Reading a binding site on RNA polymerase subunit omega

A phenylalanine stands out from one helix of our target, the omega subunit of DNA-directed RNA polymerase from a Clostridiales bacterium. Its partner here is a helical minibinder of 75 residues. Every structure and binding outcome below comes from computation, not measurement.

Target: MIIEPTTSQLMDKVPDKFELILTVAKRARELRGGKDRLTIFEHPNNLTVAAEEVKEGLVKPAYKKNIISY

Starting binder: EGESLASLASQIAQLKSQLEELKEKAEESKQEAVEEVLEFAEQAEEPAKKGETSEEAIRDAVKSLKFMVNILKSQ

A model of the two together, with the target as the first chain:
Amino acid sequence: MIIEPTTSQLMDKVPDKFELILTVAKRARELRGGKDRLTIFEHPNNLTVAAEEVKEGLVKPAYKKNIISY
Amino acid sequence: EGESLASLASQIAQLKSQLEELKEKAEESKQEAVEEVLEFAEQAEEPAKKGETSEEAIRDAVKSLKFMVNILKSQ
Repeated sequence: MIIEPTTSQLMDKVPDKFELILTVAKRARELRGGKDRLTIFEHPNNLTVAAEEVKEGLVKPAYKKNIISY
Repeated sequence: EGESLASLASQIAQLKSQLEELKEKAEESKQEAVEEVLEFAEQAEEPAKKGETSEEAIRDAVKSLKFMVNILKSQ
């Protein structure tokens, strides 16, 4: 049984590969820094936990631009 | 235990080299994503070199790094 999110599952949630990777890696760093998991999924690797949170829709891309330049 | 910590640390170093190449070729706006993966690799590599973590944890980190590098290299 596959317990880790696949590339396809993650890309369905965040279609841009660079945004996907930025989101997952930043979240993994937050988890290492002591932030609580948003999912009941447990895994010793924080990246795997972060990826599952993105697949479940619990974590979304952190967009750097809050204001669209017109 | 399939691989030593030293072997796993060497794999991380190779993946970091690939990430640095990807960073050099990436558009400036995309380099942040590659840098985040590089930081993940550094945080996994340091304990592995010191023997301060389990081989299972490092093996999982290497698997995760390969996953991210493959996504970044994909079309």

That phenylalanine is target F18. The binder faces the site with helix 2, which includes positions 30 to 43, and helix 3, which includes 60 to 72. Mutations are always in the binder. Each mutant is built on and compared with the running best, initially the starting design.

Mutant 1 is A33T+L72I. Binder A33 rests on target F18 and L22, while binder L72 meets target F18 and I21 and makes a backbone hydrogen bond to K17. Would these mutations help or hurt the interaction? Prediction: Hurt, badly. No reliable pose emerges. Both new side chains branch close to the backbone, which may fit poorly around target F18.

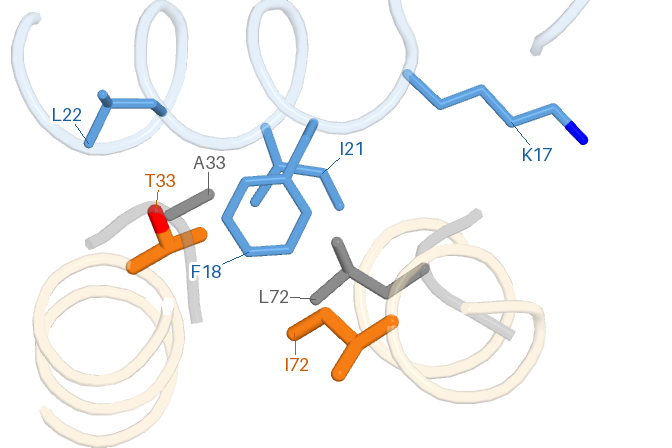
A33T+L72I beside target K17, F18, I21 and L22, with old side chains in gray, new ones in orange and target residues in blue. Each close-up shows one of several predicted models, with close polar atoms joined by dashes; the text follows the consensus of the predictions, so the two can differ.

Mutant 2 is K30L+E36S+A61M+M68Q. Binder K30 touches target D16 and F18, E36 touches target K26 and R29, A61 grazes target N45, and M68 lies on target I21 and L47. Does this mutant enhance binding? Prediction: No, it greatly reduces binding. The complex is too uncertain to read. Lost salt bridges and a polar glutamine facing hydrophobic residues are both plausible causes.

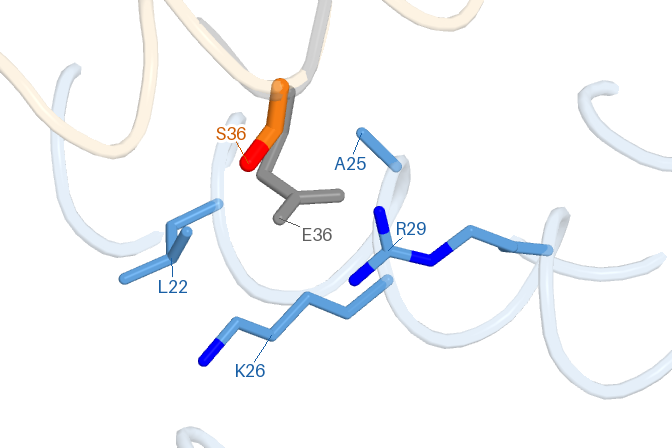
E36S, overlaid on the earlier design's pose, near target L22, A25, K26 and R29.

Mutant 3, A33V+F40D, changes the alanine against target F18 and L22 and the phenylalanine against target L47. How would you describe its impact on binding? Prediction: Negative, most likely. Binder V33 adds target I21 and D40 pairs with target R29, but the pose shifts and binder E32 and E36 lose target K26. The new salt bridge apparently cannot offset the displacement.

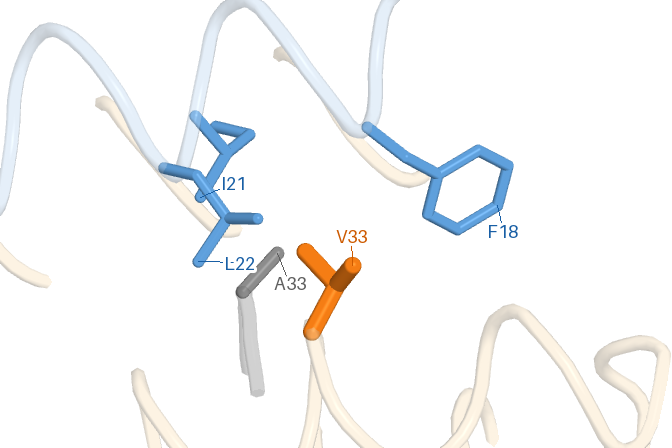
A33V with target F18, I21 and L22.

Mutant 4 is F67T+L72V. Binder F67 covers target T6, T7 and L10, and L72 sits by target K17, F18 and I21. Does the mutant gain or lose affinity? Prediction: It loses affinity. Its placement is uncertain, perhaps because both shorter side chains leave hydrophobic surface uncovered.

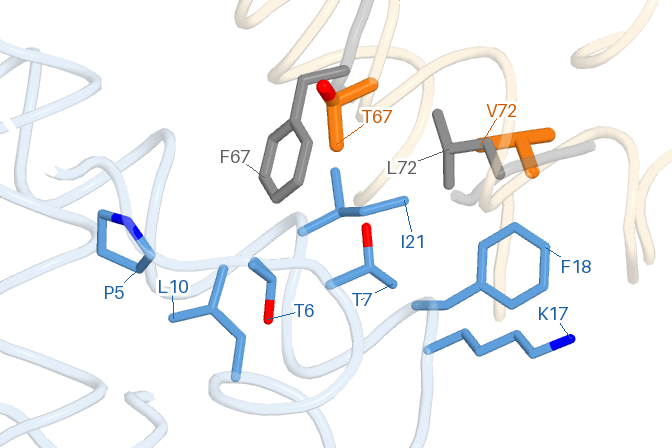
F67T+L72V near target T6, T7, L10, F18 and I21.

Mutant 5 is E32K+A33I+D60T+I71M. Binder E32 touches target L22 and pairs with K26. Binder A33 meets target F18 and L22, D60 meets target N45, and I71 meets target T7, K17 and I21. Would this set help or hurt? Prediction: Hurt, severely. No dependable pose remains. Repulsion from target K26 or crowding at binder position 33 could be responsible.

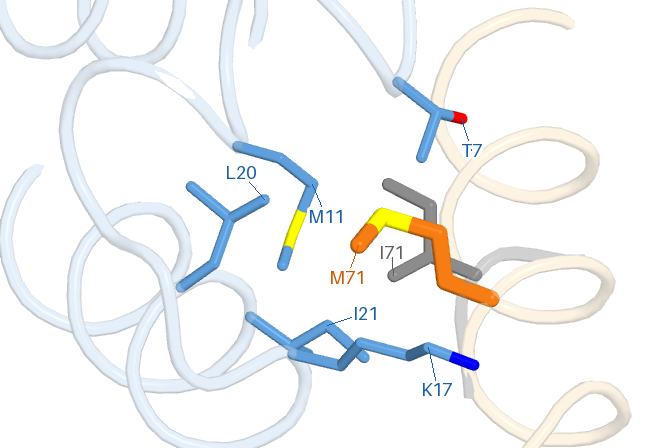
I71M among target T7, K17, L20 and I21.

Mutant 6 is E32V+E39R+K63I+M68F. Binder E32 and E39 form salt bridges with target K26 and R29 respectively, K63 brushes target E4, and M68 contacts target I21 and L47. Is binding enhanced? Prediction: No, it is essentially unaltered, and the starting design stays. Both salt bridges disappear, but binder F68 spreads across target I21, V24, A25 and L47. Extra hydrophobic packing may balance the loss.

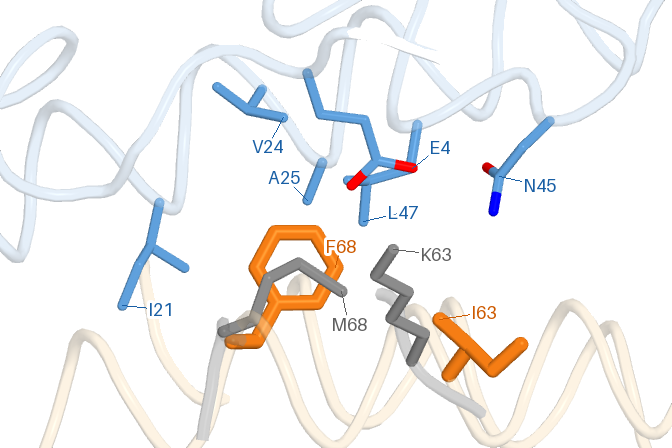
M68F+K63I with target E4, I21, V24, A25, N45 and L47.

Mutant 7 is E1S+E39D. Binder E1 lies in a loop with no lasting target contact, while E39 leans on target R29 and pairs with its charge. What is the impact on binding? Prediction: Positive, most likely, and this becomes the running best. Binder D39 keeps the salt bridge without the packing, and S1 stays clear of the target. These contacts do not explain the gain.

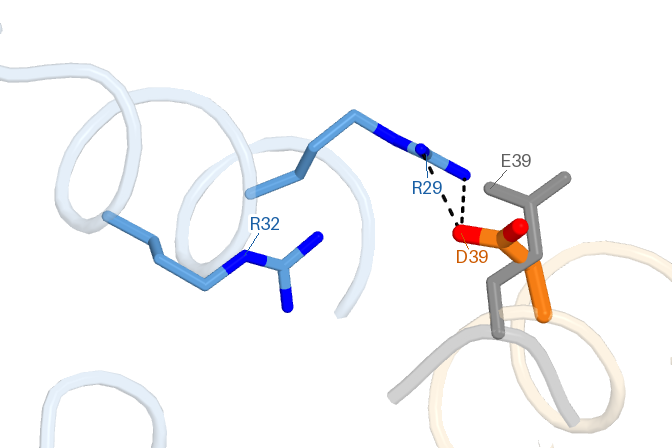
E39D beside target R29 and R32.

Mutant 8 is K30Q+L72D. Binder K30 pairs with target D16 and shares target F18 with L72, which also touches target K17 and I21. Is affinity gained or lost? Prediction: Much is lost. The binder finds no convincing pose. Aspartate is costly to bury, so placing it against target F18 and I21 is the likelier culprit.

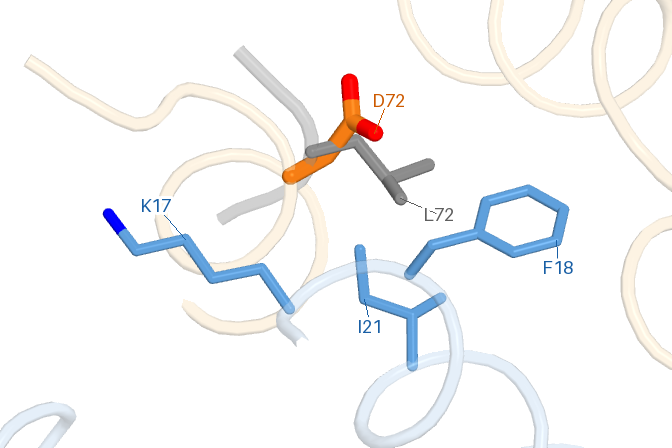
L72D facing target K17, F18 and I21.

Mutant 9 is A33L+F40R+M68F+L72A. Binder A33 and L72 flank target F18, M68 lies on target I21 and L47, and F40 now only skims target R32. Would these mutations help or hurt? Prediction: Hurt, greatly. No pose can be trusted. Added bulk at binder position 33, a gap at 72 and a positive charge near the target's arginines could each contribute.

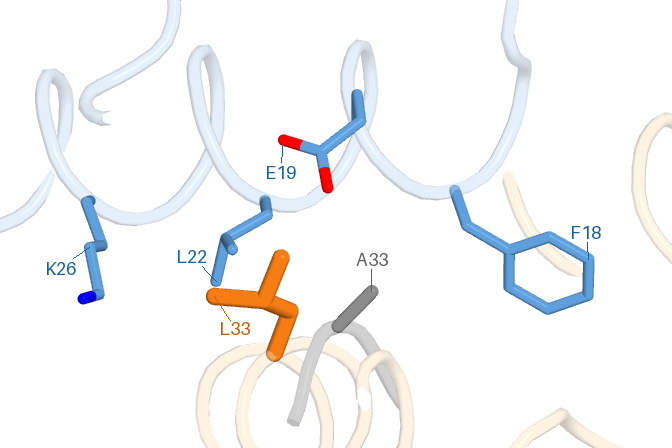
A33L, overlaid on the earlier design's pose, near target F18, E19, L22 and K26.

Mutant 10 is E36D+Q43M+K63R+F67L. Binder E36 lies along target L22, A25 and K26 and pairs with R29. Binder Q43 grazes target R32, K63 pairs with target E4, and F67 rests on target L10. Does the mutant enhance binding? Prediction: No, it sharply reduces binding. The arrangement is unresolved. Losing the ring at 67 or drawing a charge closer to the backbone at 36 may matter.

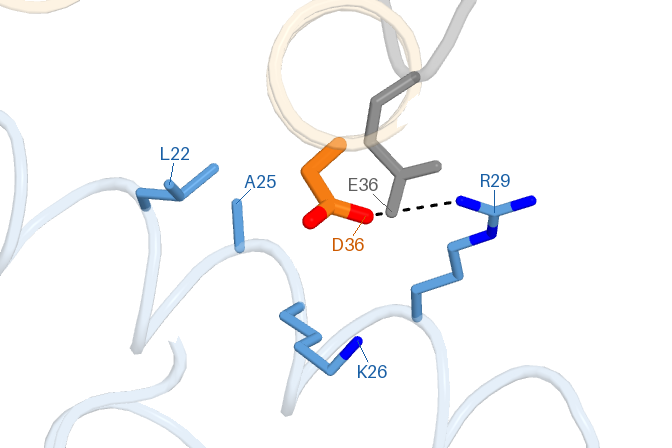
E36D by target L22, A25, K26 and R29.

Mutant 11 is V37I+S64F. Binder V37 hardly reaches target I21, while S64 hydrogen-bonds to target N45 and touches L47. How would you describe the impact? Prediction: Negative, most likely. Binder I37 reaches target I21 and F64 meets target V24 and L47, but the hydrogen bond goes and binder M68 loses target L47. The ring may simply displace a useful neighbor.

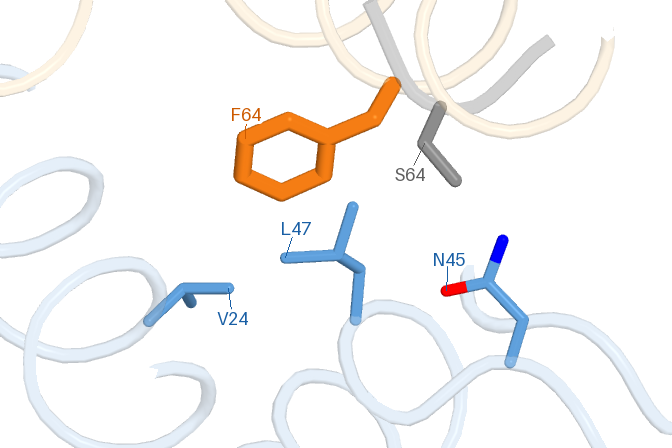
S64F with target V24, N45 and L47.

Mutant 12 is E36G+K63R. Binder E36 spans target L22, A25, K26 and R29, and K63 has a salt bridge to target E4. Does the mutant gain or lose affinity? Prediction: It gains affinity and becomes the running best. Binder R63 keeps its bridge, while G36 makes little contact. Binder A33 now reaches target I21 and F40 reaches target A25 and A28, although M68 loses target L47. Removing the side chain at 36 may let helix 2 settle closer.

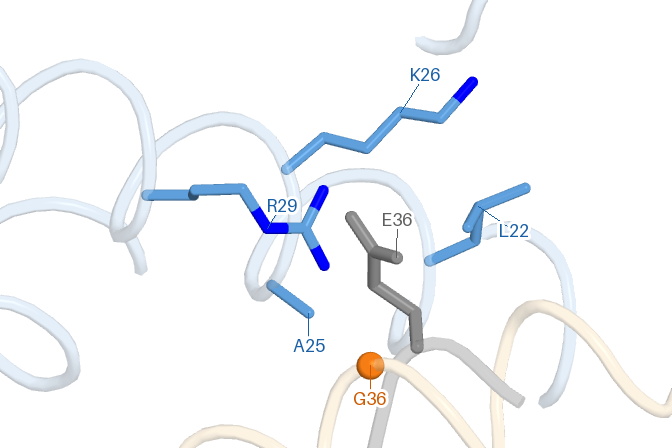
E36G opposite target L22, A25, K26 and R29.

Mutant 13 is K30Q+D60N. Binder K30 rests on target F18, and D60 hydrogen-bonds to target N45 while sitting near the like charge of target E4. Would the pair help or hurt? Prediction: Help, and both are carried forward. Binder Q30 still touches target F18, and N60 trades target N45 for H43. Relief of charge repulsion is a plausible reason. Keeping K30Q here also points toward L72D as the trouble in mutant 8.

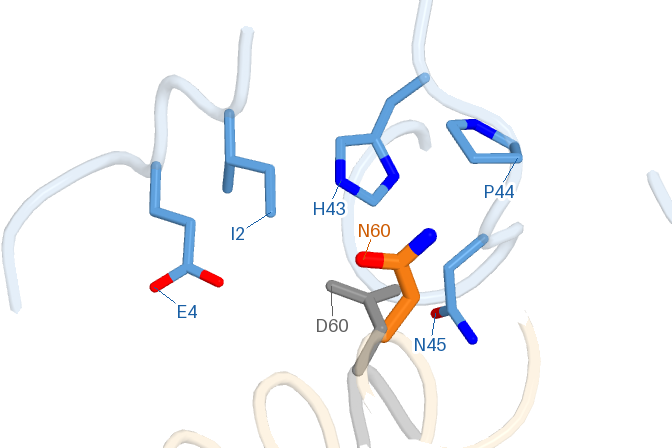
D60N near target E4, H43, P44 and N45.

Mutant 14 is Q30E+F40Y. Binder Q30 touches target F18, and F40 nestles among target A28, R29, R32 and L47. Is binding enhanced? Prediction: No, it is strongly reduced. Binder E30 keeps target F18. Binder Y40 retains target L47 and hydrogen-bonds to N45, but leaves A28, R29 and R32. The hydroxyl may pull the ring out of place, and E30 may be repelled by target D16.

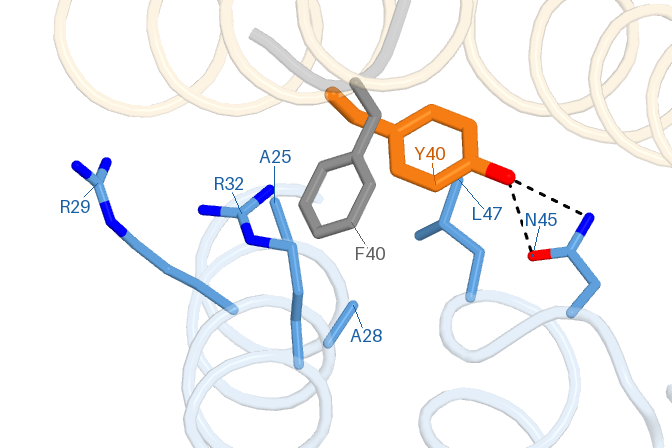
F40Y among target A28, R29, R32, N45 and L47.

Mutant 15 is G2N+Q43E+L65I+M68L. Binder G2 is a loop residue without steady contact, Q43 skims target R32, L65 skims target L47, and M68 lies on target I21 and V24. What is the impact on binding? Prediction: Positive, most likely, making this the running best. Binder E43 forms a salt bridge with target R32 and L68 adds target L47, though S64 loses a hydrogen bond to target T48. Binder N2 and I65 add no contact, so charge pairing and fuller packing probably share the credit.

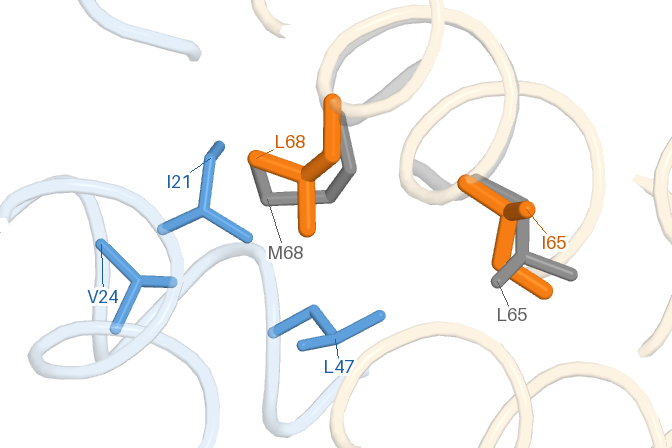
M68L+L65I with target I21, V24 and L47.

Mutant 16, E43N+L68R, changes the acid paired with target R32 and the leucine on target I21, V24 and L47. Is affinity gained or lost? Prediction: It is lost, by a wide margin. No credible pose is found. Removing a salt bridge while pushing a charge into a hydrophobic patch would account for that.

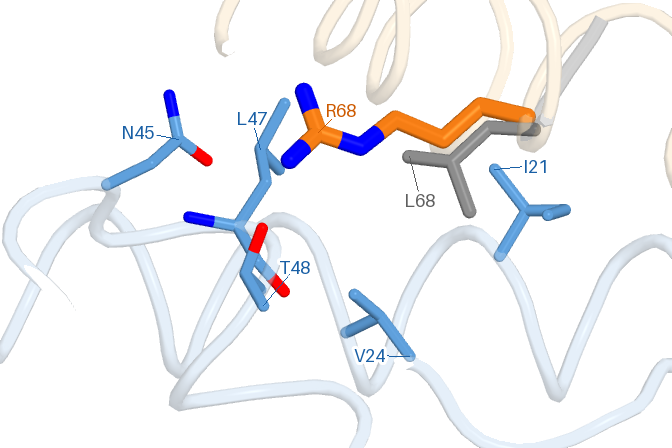
L68R, overlaid on the earlier design's pose, near target I21, V24 and L47.

Mutant 17 is A61D+S64A+I71L+L72Y. Binder A61 grazes target N45 and S64 hydrogen-bonds to it. Binder I71 contacts target T7, L20 and I21, and L72 contacts target K17, F18 and I21. Would this set help or hurt? Prediction: Hurt, considerably. Binder Y72 keeps the same partners and D61 pairs with target R32, but D39 loses that arginine. Binder A64 drops the hydrogen bond, and L71 holds only target I21. A looser fit along helix 3 may outweigh the gains.

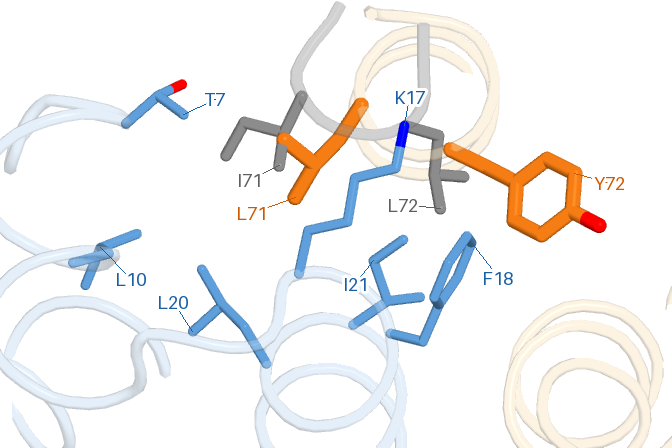
I71L+L72Y beside target T7, K17, F18, L20 and I21.

Mutant 18 is Q30A+E32H+G36R+R63N. Binder Q30 touches target F18, E32 meets target L22 and K26, G36 lies just off target A25 and R29, and R63 leans on target E4. Does the mutant enhance binding? Prediction: No, it reduces binding substantially. Binder A30 keeps its contact, but H32 loses target K26 and N63 loses target E4. Binder R36 contributes little, while D39 and F40 lose target R32. A long, positive side chain may hold helix 2 away from this basic surface.

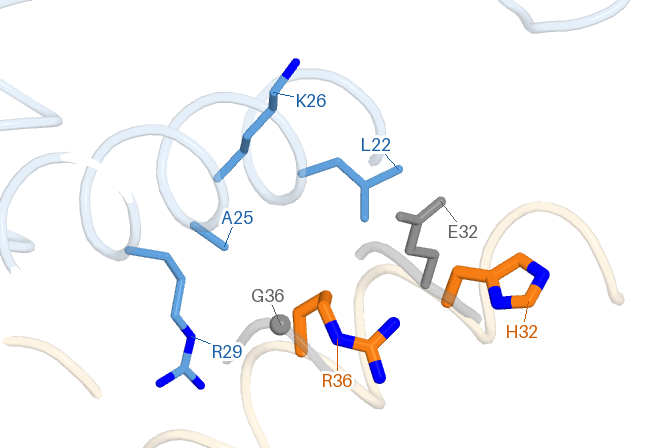
E32H+G36R facing target L22, A25, K26 and R29.

Mutant 19 is V37L+D39E+A61S+R63K. Binder V37 brushes target I21 and A25, D39 pairs with target R32, A61 grazes target N45, and R63 touches target E4. How would you describe the impact? Prediction: Negligible, most likely, so the running best stays. Binder L37 reaches target I21, E39 pairs with both target arginines, R29 and R32, and S61 hydrogen-bonds to target N45. Binder K63 slackens against target E4 and L68 loses target V24, so the changes may cancel.

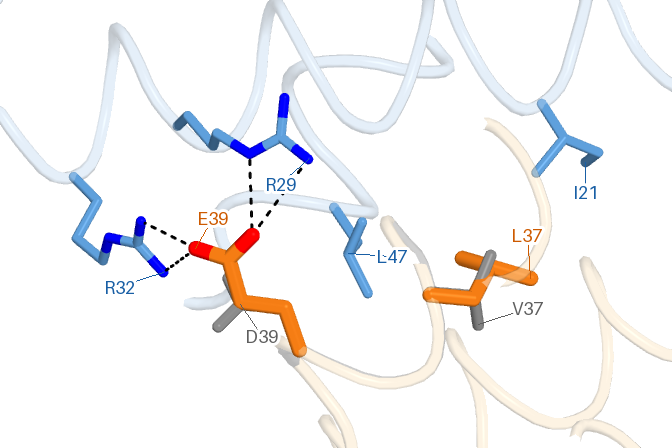
D39E+V37L with target I21, R29, R32 and L47.

The best design overall is mutant 15, which carries E1S+G2N+K30Q+E36G+E39D+Q43E+D60N+K63R+L65I+M68L. It is predicted to bind far better than the starting design, with a confidently modelled interface.

Final binder: SNESLASLASQIAQLKSQLEELKEKAEESQQEAVEGVLDFAEEAEEPAKKGETSEEAIRNAVRSIKFLVNILKSQ

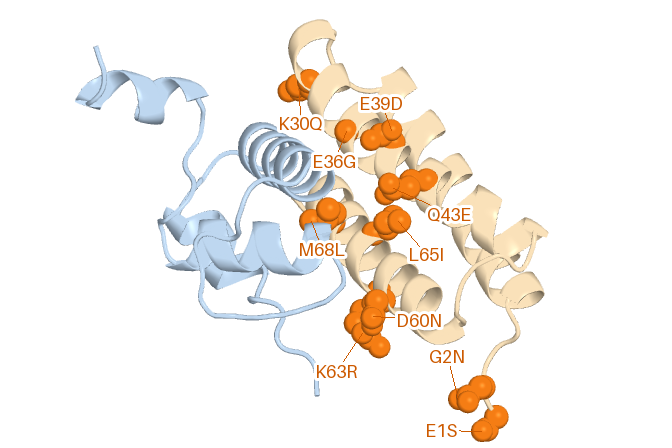
The final complex, with the target in pale blue, the binder in pale orange and side chains that differ from the start as orange spheres.

What does this target want? Since the mutations all come in groups, each preference is an inference. The predictions favor a hydrophobic center: binder L68, I71 and L72 around target I21, F67 over target T6, T7 and L10, and F40 between target A28 and L47. Phenylalanine at 68 can be tolerated. Small residues are favored where helix 2 approaches the target, with alanine at 33 against target F18 and L22 and glycine at 36.

Around this center, the predictions favor acids at binder 32, 39 and 43 for target K26 and R32, arginine at 63 near target E4, neutral amides at 30 and 60, and serine at 64 for target N45. The binder backbone at 72 and 74 hydrogen-bonds to target K17. They disfavor enlarging 33, putting polar or charged groups at 40 or 68, shrinking 67, replacing L72, and adding bulk at 64 that displaces existing contacts.